User: The target is a bacterial GCN5-related N-acetyltransferase.

Target sequence: MIRATKVGDAIAITELAAANHFEPDEIELVQGTLESYLKGESEELWFSAFSPNDDLVGVLYCTPEPMTRGTWNILMILVHPGQHRQGYGKALMSHVETTLLERNTRLIIVETSSLDDFANARAFYPKCGYTETARIPDFYEAGSDKIIFRKDLAA

Starting minibinder: GRFMRFLLRFLDVAADDPSYPPDFREKVRRLYEVLRELYEENGGRLTMSEIIRAAERDPEKGRLLRELLSDPEIRALLKLAARQYLARRQSV

A model of the two together, with the target as the first chain:
Amino acid sequence: MIRATKVGDAIAITELAAANHFEPDEIELVQGTLESYLKGESEELWFSAFSPNDDLVGVLYCTPEPMTRGTWNILMILVHPGQHRQGYGKALMSHVETTLLERNTRLIIVETSSLDDFANARAFYPKCGYTETARIPDFYEAGSDKIIFRKDLAA
Amino acid sequence: GRFMRFLLRFLDVAADDPSYPPDFREKVRRLYEVLRELYEENGGRLTMSEIIRAAERDPEKGRLLRELLSDPEIRALLKLAARQYLARRQSV
């Protein structure tokens, strides 16, 4: 089941980040970003994915792209490592796409890296119907390219 | 950890970015210097909350940090850094 993230999800999201090897300062960053959303102080959207046992197993966070009309950026997507390949990532992507289509969104982008740590993400987005639209060599540092995937939502 | 090291580099670059007004660059430079000093003095492993707590041991640093972190332009800059960092965190 996928739904908008609620205040009661915060502890489980922290545990999900820890399961994905986030360090304490990174977990604090996630908590702060989530807090802004929960207080209604941002235009960001957060979605939580649950297993049949009602365990939180995934989270997606996205925001409108600044200085655009109808472009959204998926900034973070995490699935519990023990739950990969169960369709939760694709379910989160489908849910956000449906939500954003209802908001007259034209375009969804997601940014990732050429580093080996991102190989699963790079393989994942095409399976969700996203296309690589840009690659900037050595953008983050030597050997680490910025890669942008996109999906058009305009009907 | 990884985010705090990223943040320190981000602030160091921003403090010298000529697209920002000089008074804002000075605020960013001050923030960078106090955060870097506290982070390094405490073994290079602190979270932001732990750095803020450590700053309170020196009333002047504590006051400066609270003032800077309450500044809306500084908060916007920190939000930008957070966004850039989080865009690199994906696990599917």
């Amino acid at each position: 089941m996928i739904r908008a993230t609620k205040v009661g999800d915060a502890i489980a999201i922290t545990e999900l980040a820890a399961a994905n090897h986030f360090e304490p300062d990174e977990i604090e960053l996630v908590q702060g970003t989530l807090e802004s959303y929960l207080k209604g102080e941002s235009e960001e959207l957060w979605f939580s994915a649950f297993s049949p046992n009602d365990d939180l197993v995934g989270v997606l966070y996205c925001t409108p792209e600044p200085m655009t009309r109808g472009t959204w950026n998926i900034l973070m997507i995490l699935v519990h490592p023990g739950q990969h390949r169960q369709g939760y990532g694709k379910a989160l992507m489908s849910h956000v796409e449906t939500t954003l289509l209802e908001r007259n969104t034209r375009l969804i982008i997601v940014e990732t890296s050429s580093l080996d740590d991102f190989a699963n993400a790079r393989a994942f987005y095409p399976k969700c119907g996203y296309t690589e639209t840009a690659r900037i060599p050595d953008f983050y540092e030597a050997g680490s390219d910025k890669i942008i995937f996109r999906k058009d939502l305009a009907a | 950890g990884r985010f705090m090291r990223f943040l320190l580099r981000f602030l160091d670059v921003a403090a010298d970015d000529p697209s920002y007004p000089p008074d804002f660059r000075e605020k960013v430079r001050r923030l960078y210097e106090v955060l870097r000093e506290l982070y390094e003095e405490n073994g290079g492993r602190l979270t932001m909350s732990e750095i803020i707590r450590a700053a309170e041991r020196d009333p002047e640093k504590g006051r400066l940090l609270r003032e800077l972190l309450s500044d809306p332009e500084i908060r916007a800059l920190l939000k930008l850094a957070a966004r850039q960092y989080l865009a690199r965190r994906q696990s599917v």

Expert: All structures and binding effects here are computed predictions, not experimental measurements.

User: The first candidate swaps binder alanine 87 to glutamine, arginine 88 to glycine and glutamine 90 to serine. On the target, Ala87 grazes Leu75 and Glu111, Arg88 meets Phe118 and Tyr140, and Gln90's partners include Ile77, Thr112 and Tyr125. Does this raise, lower or preserve binding?

Expert: It raises predicted binding, making this the incumbent. Gln87 hydrogen-bonds to target Glu111, Gly88 only brushes Phe118, and Ser90 keeps a bond to Tyr125. No single swap can take the credit.

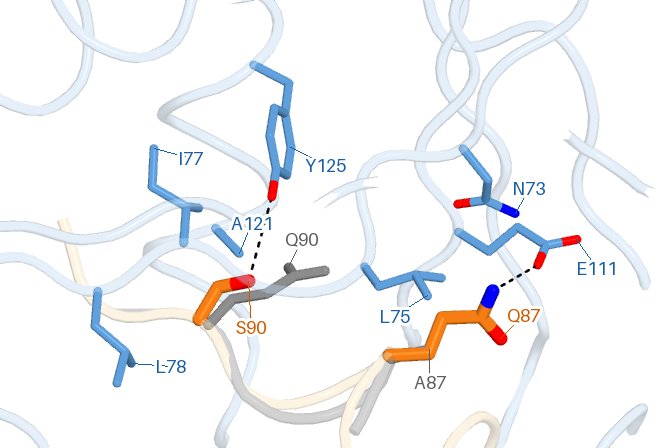
Glutamine 90 to serine and alanine 87 to glutamine near target Glu111 and Tyr125, with old side chains gray, new ones orange and target residues blue. The close-ups each come from a single predicted structure, whose polar contacts are dashed; the text goes by what most predictions agree on, which may be fewer bonds.

User: Is arginine 83 to histidine an upgrade? The arginine pairs with target Glu65 and touches Leu75.

Expert: Yes, a predicted upgrade, and the new incumbent. His83 hydrogen-bonds to target Glu44 and rests against Thr63 and Leu75, while binder Gln87 shifts toward target Thr112. The compact ring probably fits this patch better.

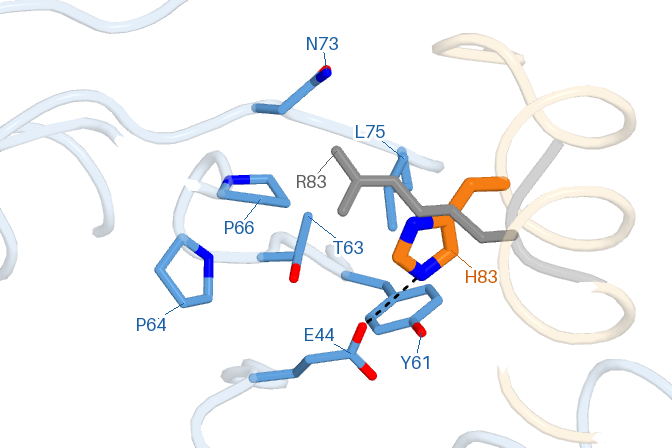
Arginine 83 to histidine near target Glu44, Thr63 and Leu75.

User: Glutamate 41 to alanine, where there's no steady target contact: good idea or bad?

Expert: Neither; predicted binding holds steady, and the incumbent stays. Alanine is also off the interface.

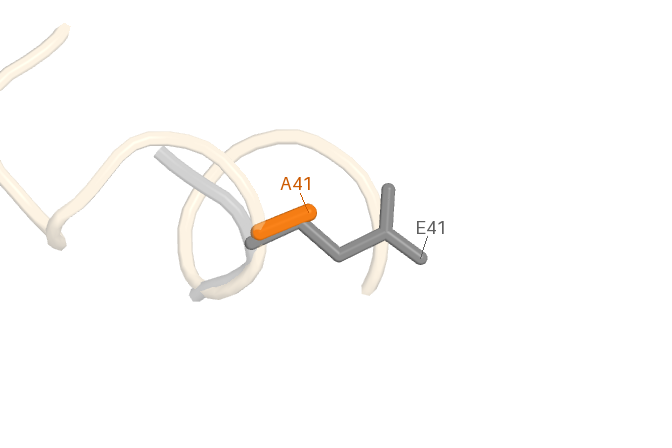
Glutamate 41 to alanine, with no target residue nearby.

User: Leucine 86 nestles against target Leu29, Tyr61 and Leu75. True or false: leucine 86 to alanine binds less well than the incumbent.

Expert: True, far less well in the prediction. Alanine loses target Leu29 and only skims Tyr61, Leu75 and Met76, probably leaving this hydrophobic patch underfilled.

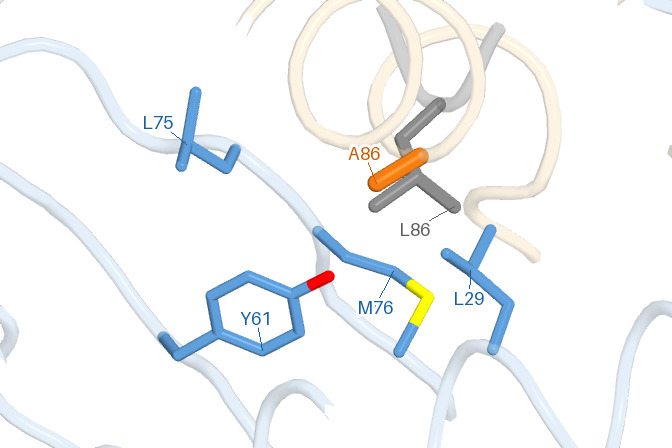
Leucine 86 to alanine beside target Leu29, Tyr61 and Leu75.

User: Take phenylalanine 3 to tyrosine, methionine 48 to isoleucine and tyrosine 85 to tryptophan. Both original rings touch target Glu26 and Leu29, and Met48's backbone bonds to Glu28. Does the hold change?

Expert: Yes, the modelled hold weakens. All three keep their contacts, though binder Ser90 loses bonds to target Asn120 and Ala121. The contacts don't identify a culprit.

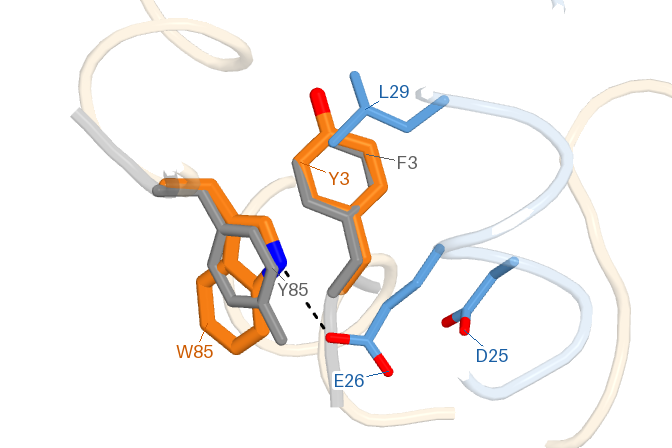
Phenylalanine 3 to tyrosine and tyrosine 85 to tryptophan near target Glu26 and Leu29.

User: Does phenylalanine 3 to tyrosine alone, against target Asp25, Glu26 and Leu29, raise, lower or preserve binding?

Expert: It preserves predicted binding, with the same contacts. The previous loss therefore probably involves binder position 48, 85 or both. The incumbent keeps phenylalanine.

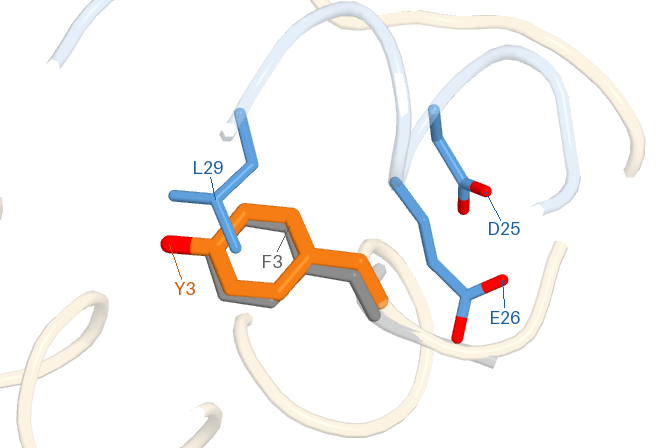
Phenylalanine 3 to tyrosine beside target Asp25, Glu26 and Leu29.

User: Are proline 21 to alanine, arginine 63 to alanine and serine 91 to valine together an upgrade? Only Ser91 has steady contacts, bonding to target Asn20 and His84 and pairing backbones with Ile77 and Val79.

Expert: No, a predicted downgrade. Val91 keeps the pairing but loses the bonds to target Asn20 and His84. The missing hydroxyl is a plausible cause, though the other swaps could disturb the binder's fold.

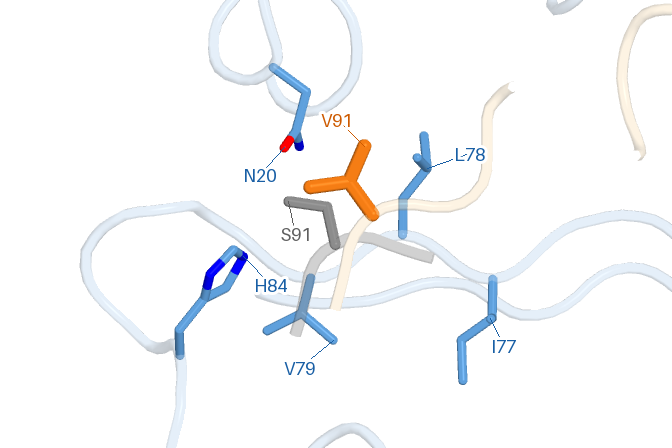
Serine 91 to valine near target Asn20 and His84.

User: Arginine 89 to glutamate: good idea or bad? This strand residue lies against target Phe22 and Phe118, pairing backbones with Leu75 and Ile77.

Expert: Bad idea; predicted binding drops. Glutamate loses target Phe118 and the Leu75 pairing. It is shorter, and its charge may be unwelcome near target Asp117.

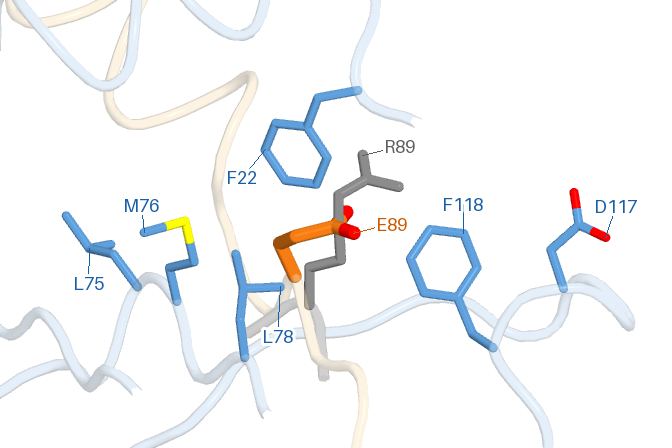
Arginine 89 to glutamate near target Phe22, Asp117 and Phe118.

User: Glutamate 37 has no steady target contact. True or false: glutamate 37 to arginine weakens binding.

Expert: False; predicted binding is about the same. Arginine finds no partner either, and isn't kept.

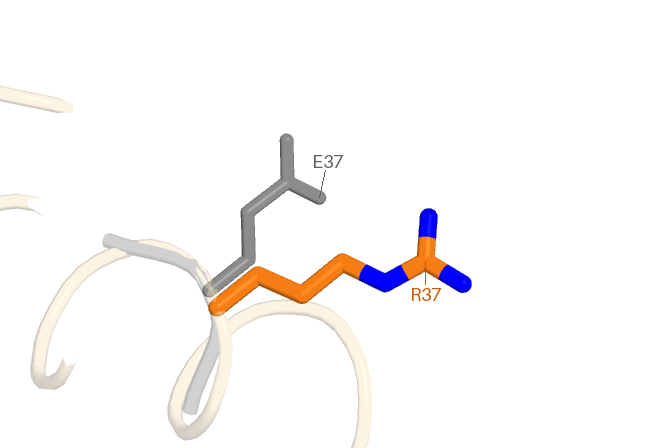
Glutamate 37 to arginine, with no target residue nearby.

User: Does the hold change with arginine 9 to glycine, leucine 86 to phenylalanine and arginine 89 to lysine? Arg9 is off the interface, Leu86 occupies the target's Leu29 patch, and Arg89 meets Phe22 and Phe118.

Expert: Yes, it loosens in the prediction. Phe86 reaches additional target residues, including Val30 and Thr33, while Lys89 trades both aromatic partners for a salt bridge to Glu26. Crowding, those lost partners or a glycine-weakened helix could be responsible.

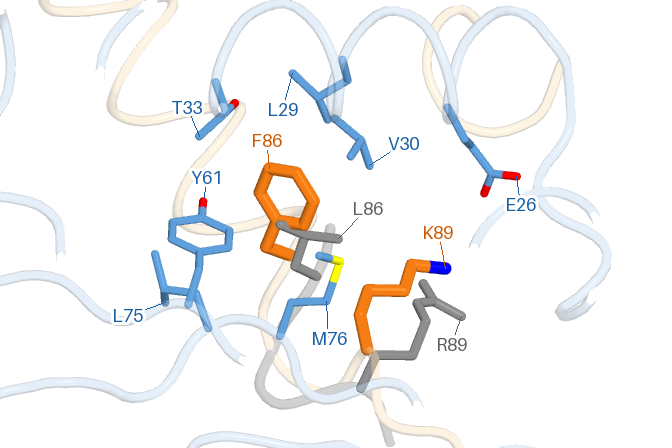
Leucine 86 to phenylalanine and arginine 89 to lysine near target Glu26, Leu29 and Tyr61.

User: Glutamine 84 leans on target Tyr140. Does glutamine 84 to aspartate raise, lower or preserve binding?

Expert: It lowers predicted binding sharply. Aspartate makes no steady contact, and binder Lys79 loses its salt bridge to target Glu44. A short, charged side chain seems ill suited to reaching the tyrosine.

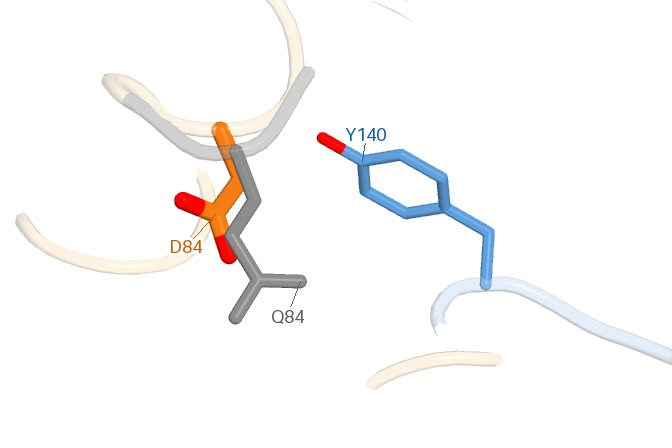
Glutamine 84 to aspartate near target Tyr140.

User: Are methionine 48 to glutamine, leucine 86 to methionine and glutamine 87 to leucine an upgrade? On the target, Met48 bonds to Glu28, Leu86 touches Leu29, Tyr61 and Leu75, and Gln87 bonds to Thr112 and Tyr140.

Expert: No, a large predicted downgrade. Gln48 keeps its backbone bond, Met86 exchanges target Leu75 for Met76, and Leu87 loses both hydrogen bonds. Their individual effects can't be separated.

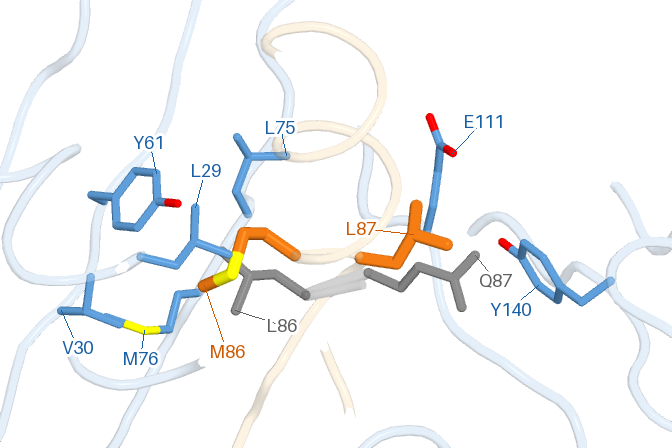
Glutamine 87 to leucine and leucine 86 to methionine near target Tyr61, Glu111 and Tyr140.

User: Glutamine 87 to isoleucine, in that loop touching target Thr112, Phe118 and Tyr140: good idea or bad?

Expert: Bad idea; predicted binding falls steeply. Isoleucine sits against target Leu75 and Glu111 instead, and binder Gly88 loses its backbone pairing with Leu75. The loop probably depends on glutamine's polar tip.

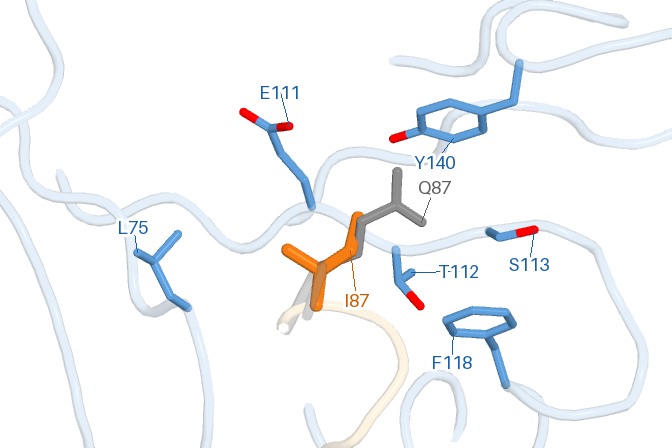
Glutamine 87 to isoleucine near target Leu75, Glu111 and Tyr140.

User: True or false: glutamine 87 to histidine, at the same site by target Thr112 and Tyr140, binds less well than the incumbent.

Expert: True in the prediction, though the loss is smaller than with isoleucine. Histidine bonds to the backbones of target Leu75 and Glu111 but misses Thr112 and Tyr140. Polarity may help, yet glutamine's reach seems to matter too.

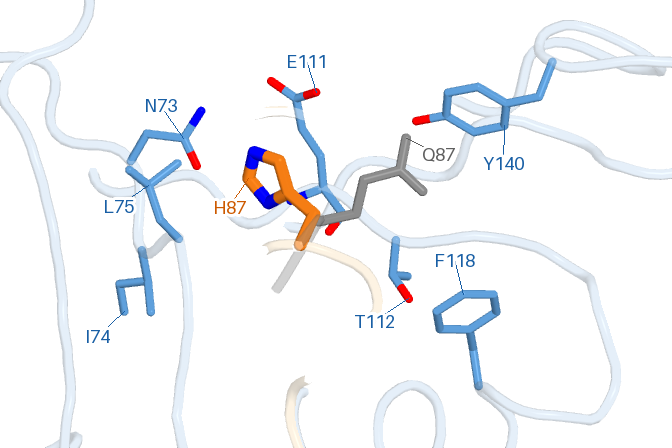
Glutamine 87 to histidine near target Leu75, Glu111 and Thr112.

User: Does the hold change with phenylalanine 3 to tryptophan, lysine 79 to leucine and histidine 83 to arginine? Phe3 covers target Asp25, Glu26 and Leu29; Lys79 and His83 both engage Glu44.

Expert: Yes, the computed hold slips. Trp3 keeps its contacts, but both links to target Glu44 vanish. That fits the earlier preference for His83, without isolating it.

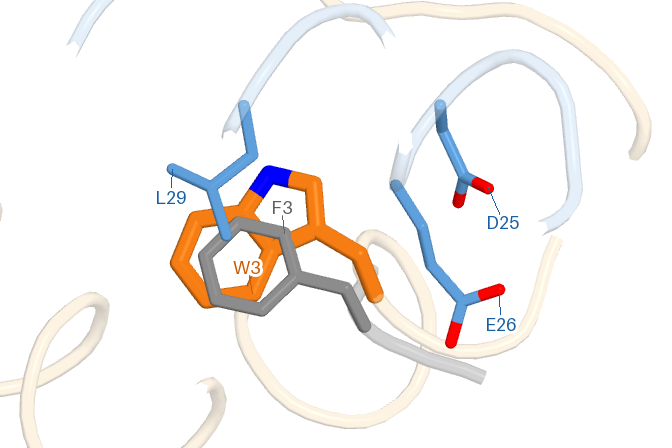
Phenylalanine 3 to tryptophan beside target Asp25, Glu26 and Leu29.

User: Does phenylalanine 3 to leucine raise, lower or preserve binding? Besides its packing, Phe3's backbone bonds to target Asp25.

Expert: It greatly lowers predicted binding. Leucine touches the same residues, but binder positions 2 and 3 both lose backbone bonds to target Asp25. Since tyrosine is tolerated, an aromatic ring may keep this helix end seated.

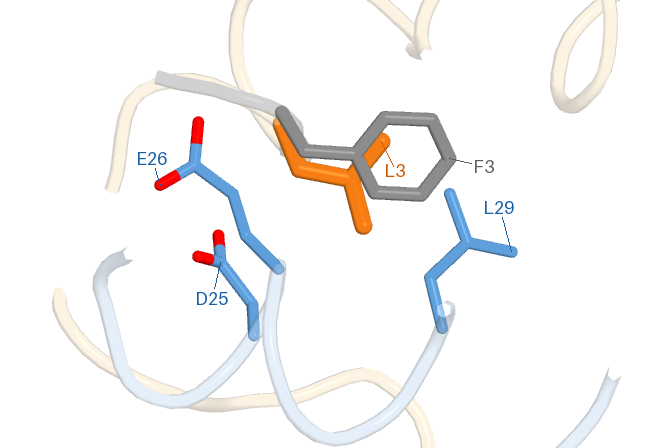
Phenylalanine 3 to leucine beside target Asp25, Glu26 and Leu29.

User: Is serine 49 to threonine an upgrade? Serine's backbone and hydroxyl both bond to target Glu28.

Expert: No, a sideways move in the prediction. Threonine, also carrying a hydroxyl, makes both bonds. Serine stays.

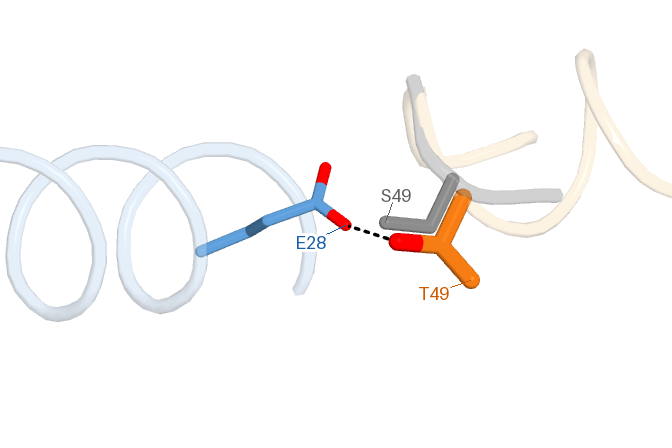
Serine 49 to threonine beside target Glu28.

User: Arginine 2 to lysine: good idea or bad? Arginine forms salt bridges with target Glu23 and Glu26 and bonds to His21.

Expert: Neither; predicted binding holds steady. Lysine loses those links but keeps backbone bonds to target Glu23 and Asp25, which may matter more. The incumbent stands.

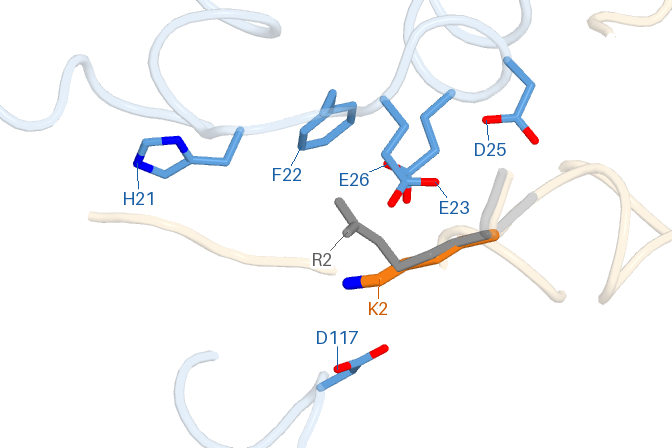
Arginine 2 to lysine near target His21, Glu23 and Glu26.

User: Which design is best overall, and what does this target want?

Expert: The second candidate, carrying His83, Gln87, Gly88 and Ser90, has a confidently modelled interface and far better predicted binding than the start.

Final sequence: GRFMRFLLRFLDVAADDPSYPPDFREKVRRLYEVLRELYEENGGRLTMSEIIRAAERDPEKGRLLRELLSDPEIRALLKLAAHQYLQGRSSV

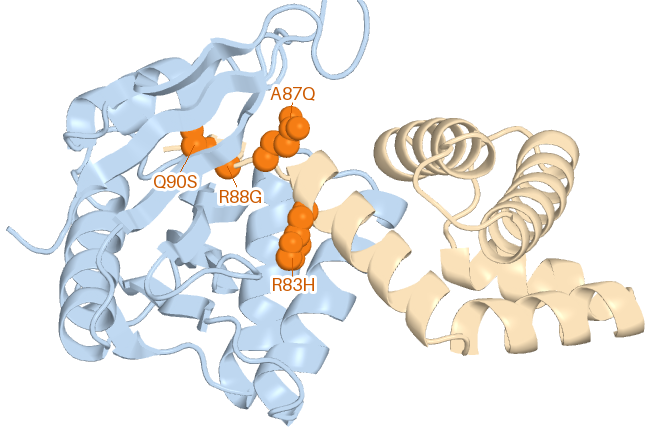
The final complex, with the target pale blue, the binder pale orange and changed side chains as orange spheres.

The predictions favor a binder whose tail pairs backbones with the target strand from Leu75 to Val79. Around that pairing, they favor His83 by target Glu44, Gln84 against Tyr140, Leu86 in the Leu29 patch, Gln87 reaching Thr112 and Tyr140, and Arg89 against Phe22 and Phe118. Support for binder Lys79, Gly88, Ser90 and Ser91 comes only from combined swaps.

Elsewhere, they favor phenylalanine or tyrosine at binder position 3, near target Asp25, and accept serine or threonine at 49, facing Glu28. Binder position 2 tolerates lysine, and 37 and 41 appear forgiving. They disfavor leucine at 3, alanine at 86, aliphatic residues or histidine at 87, and acidic residues at 84 or 89.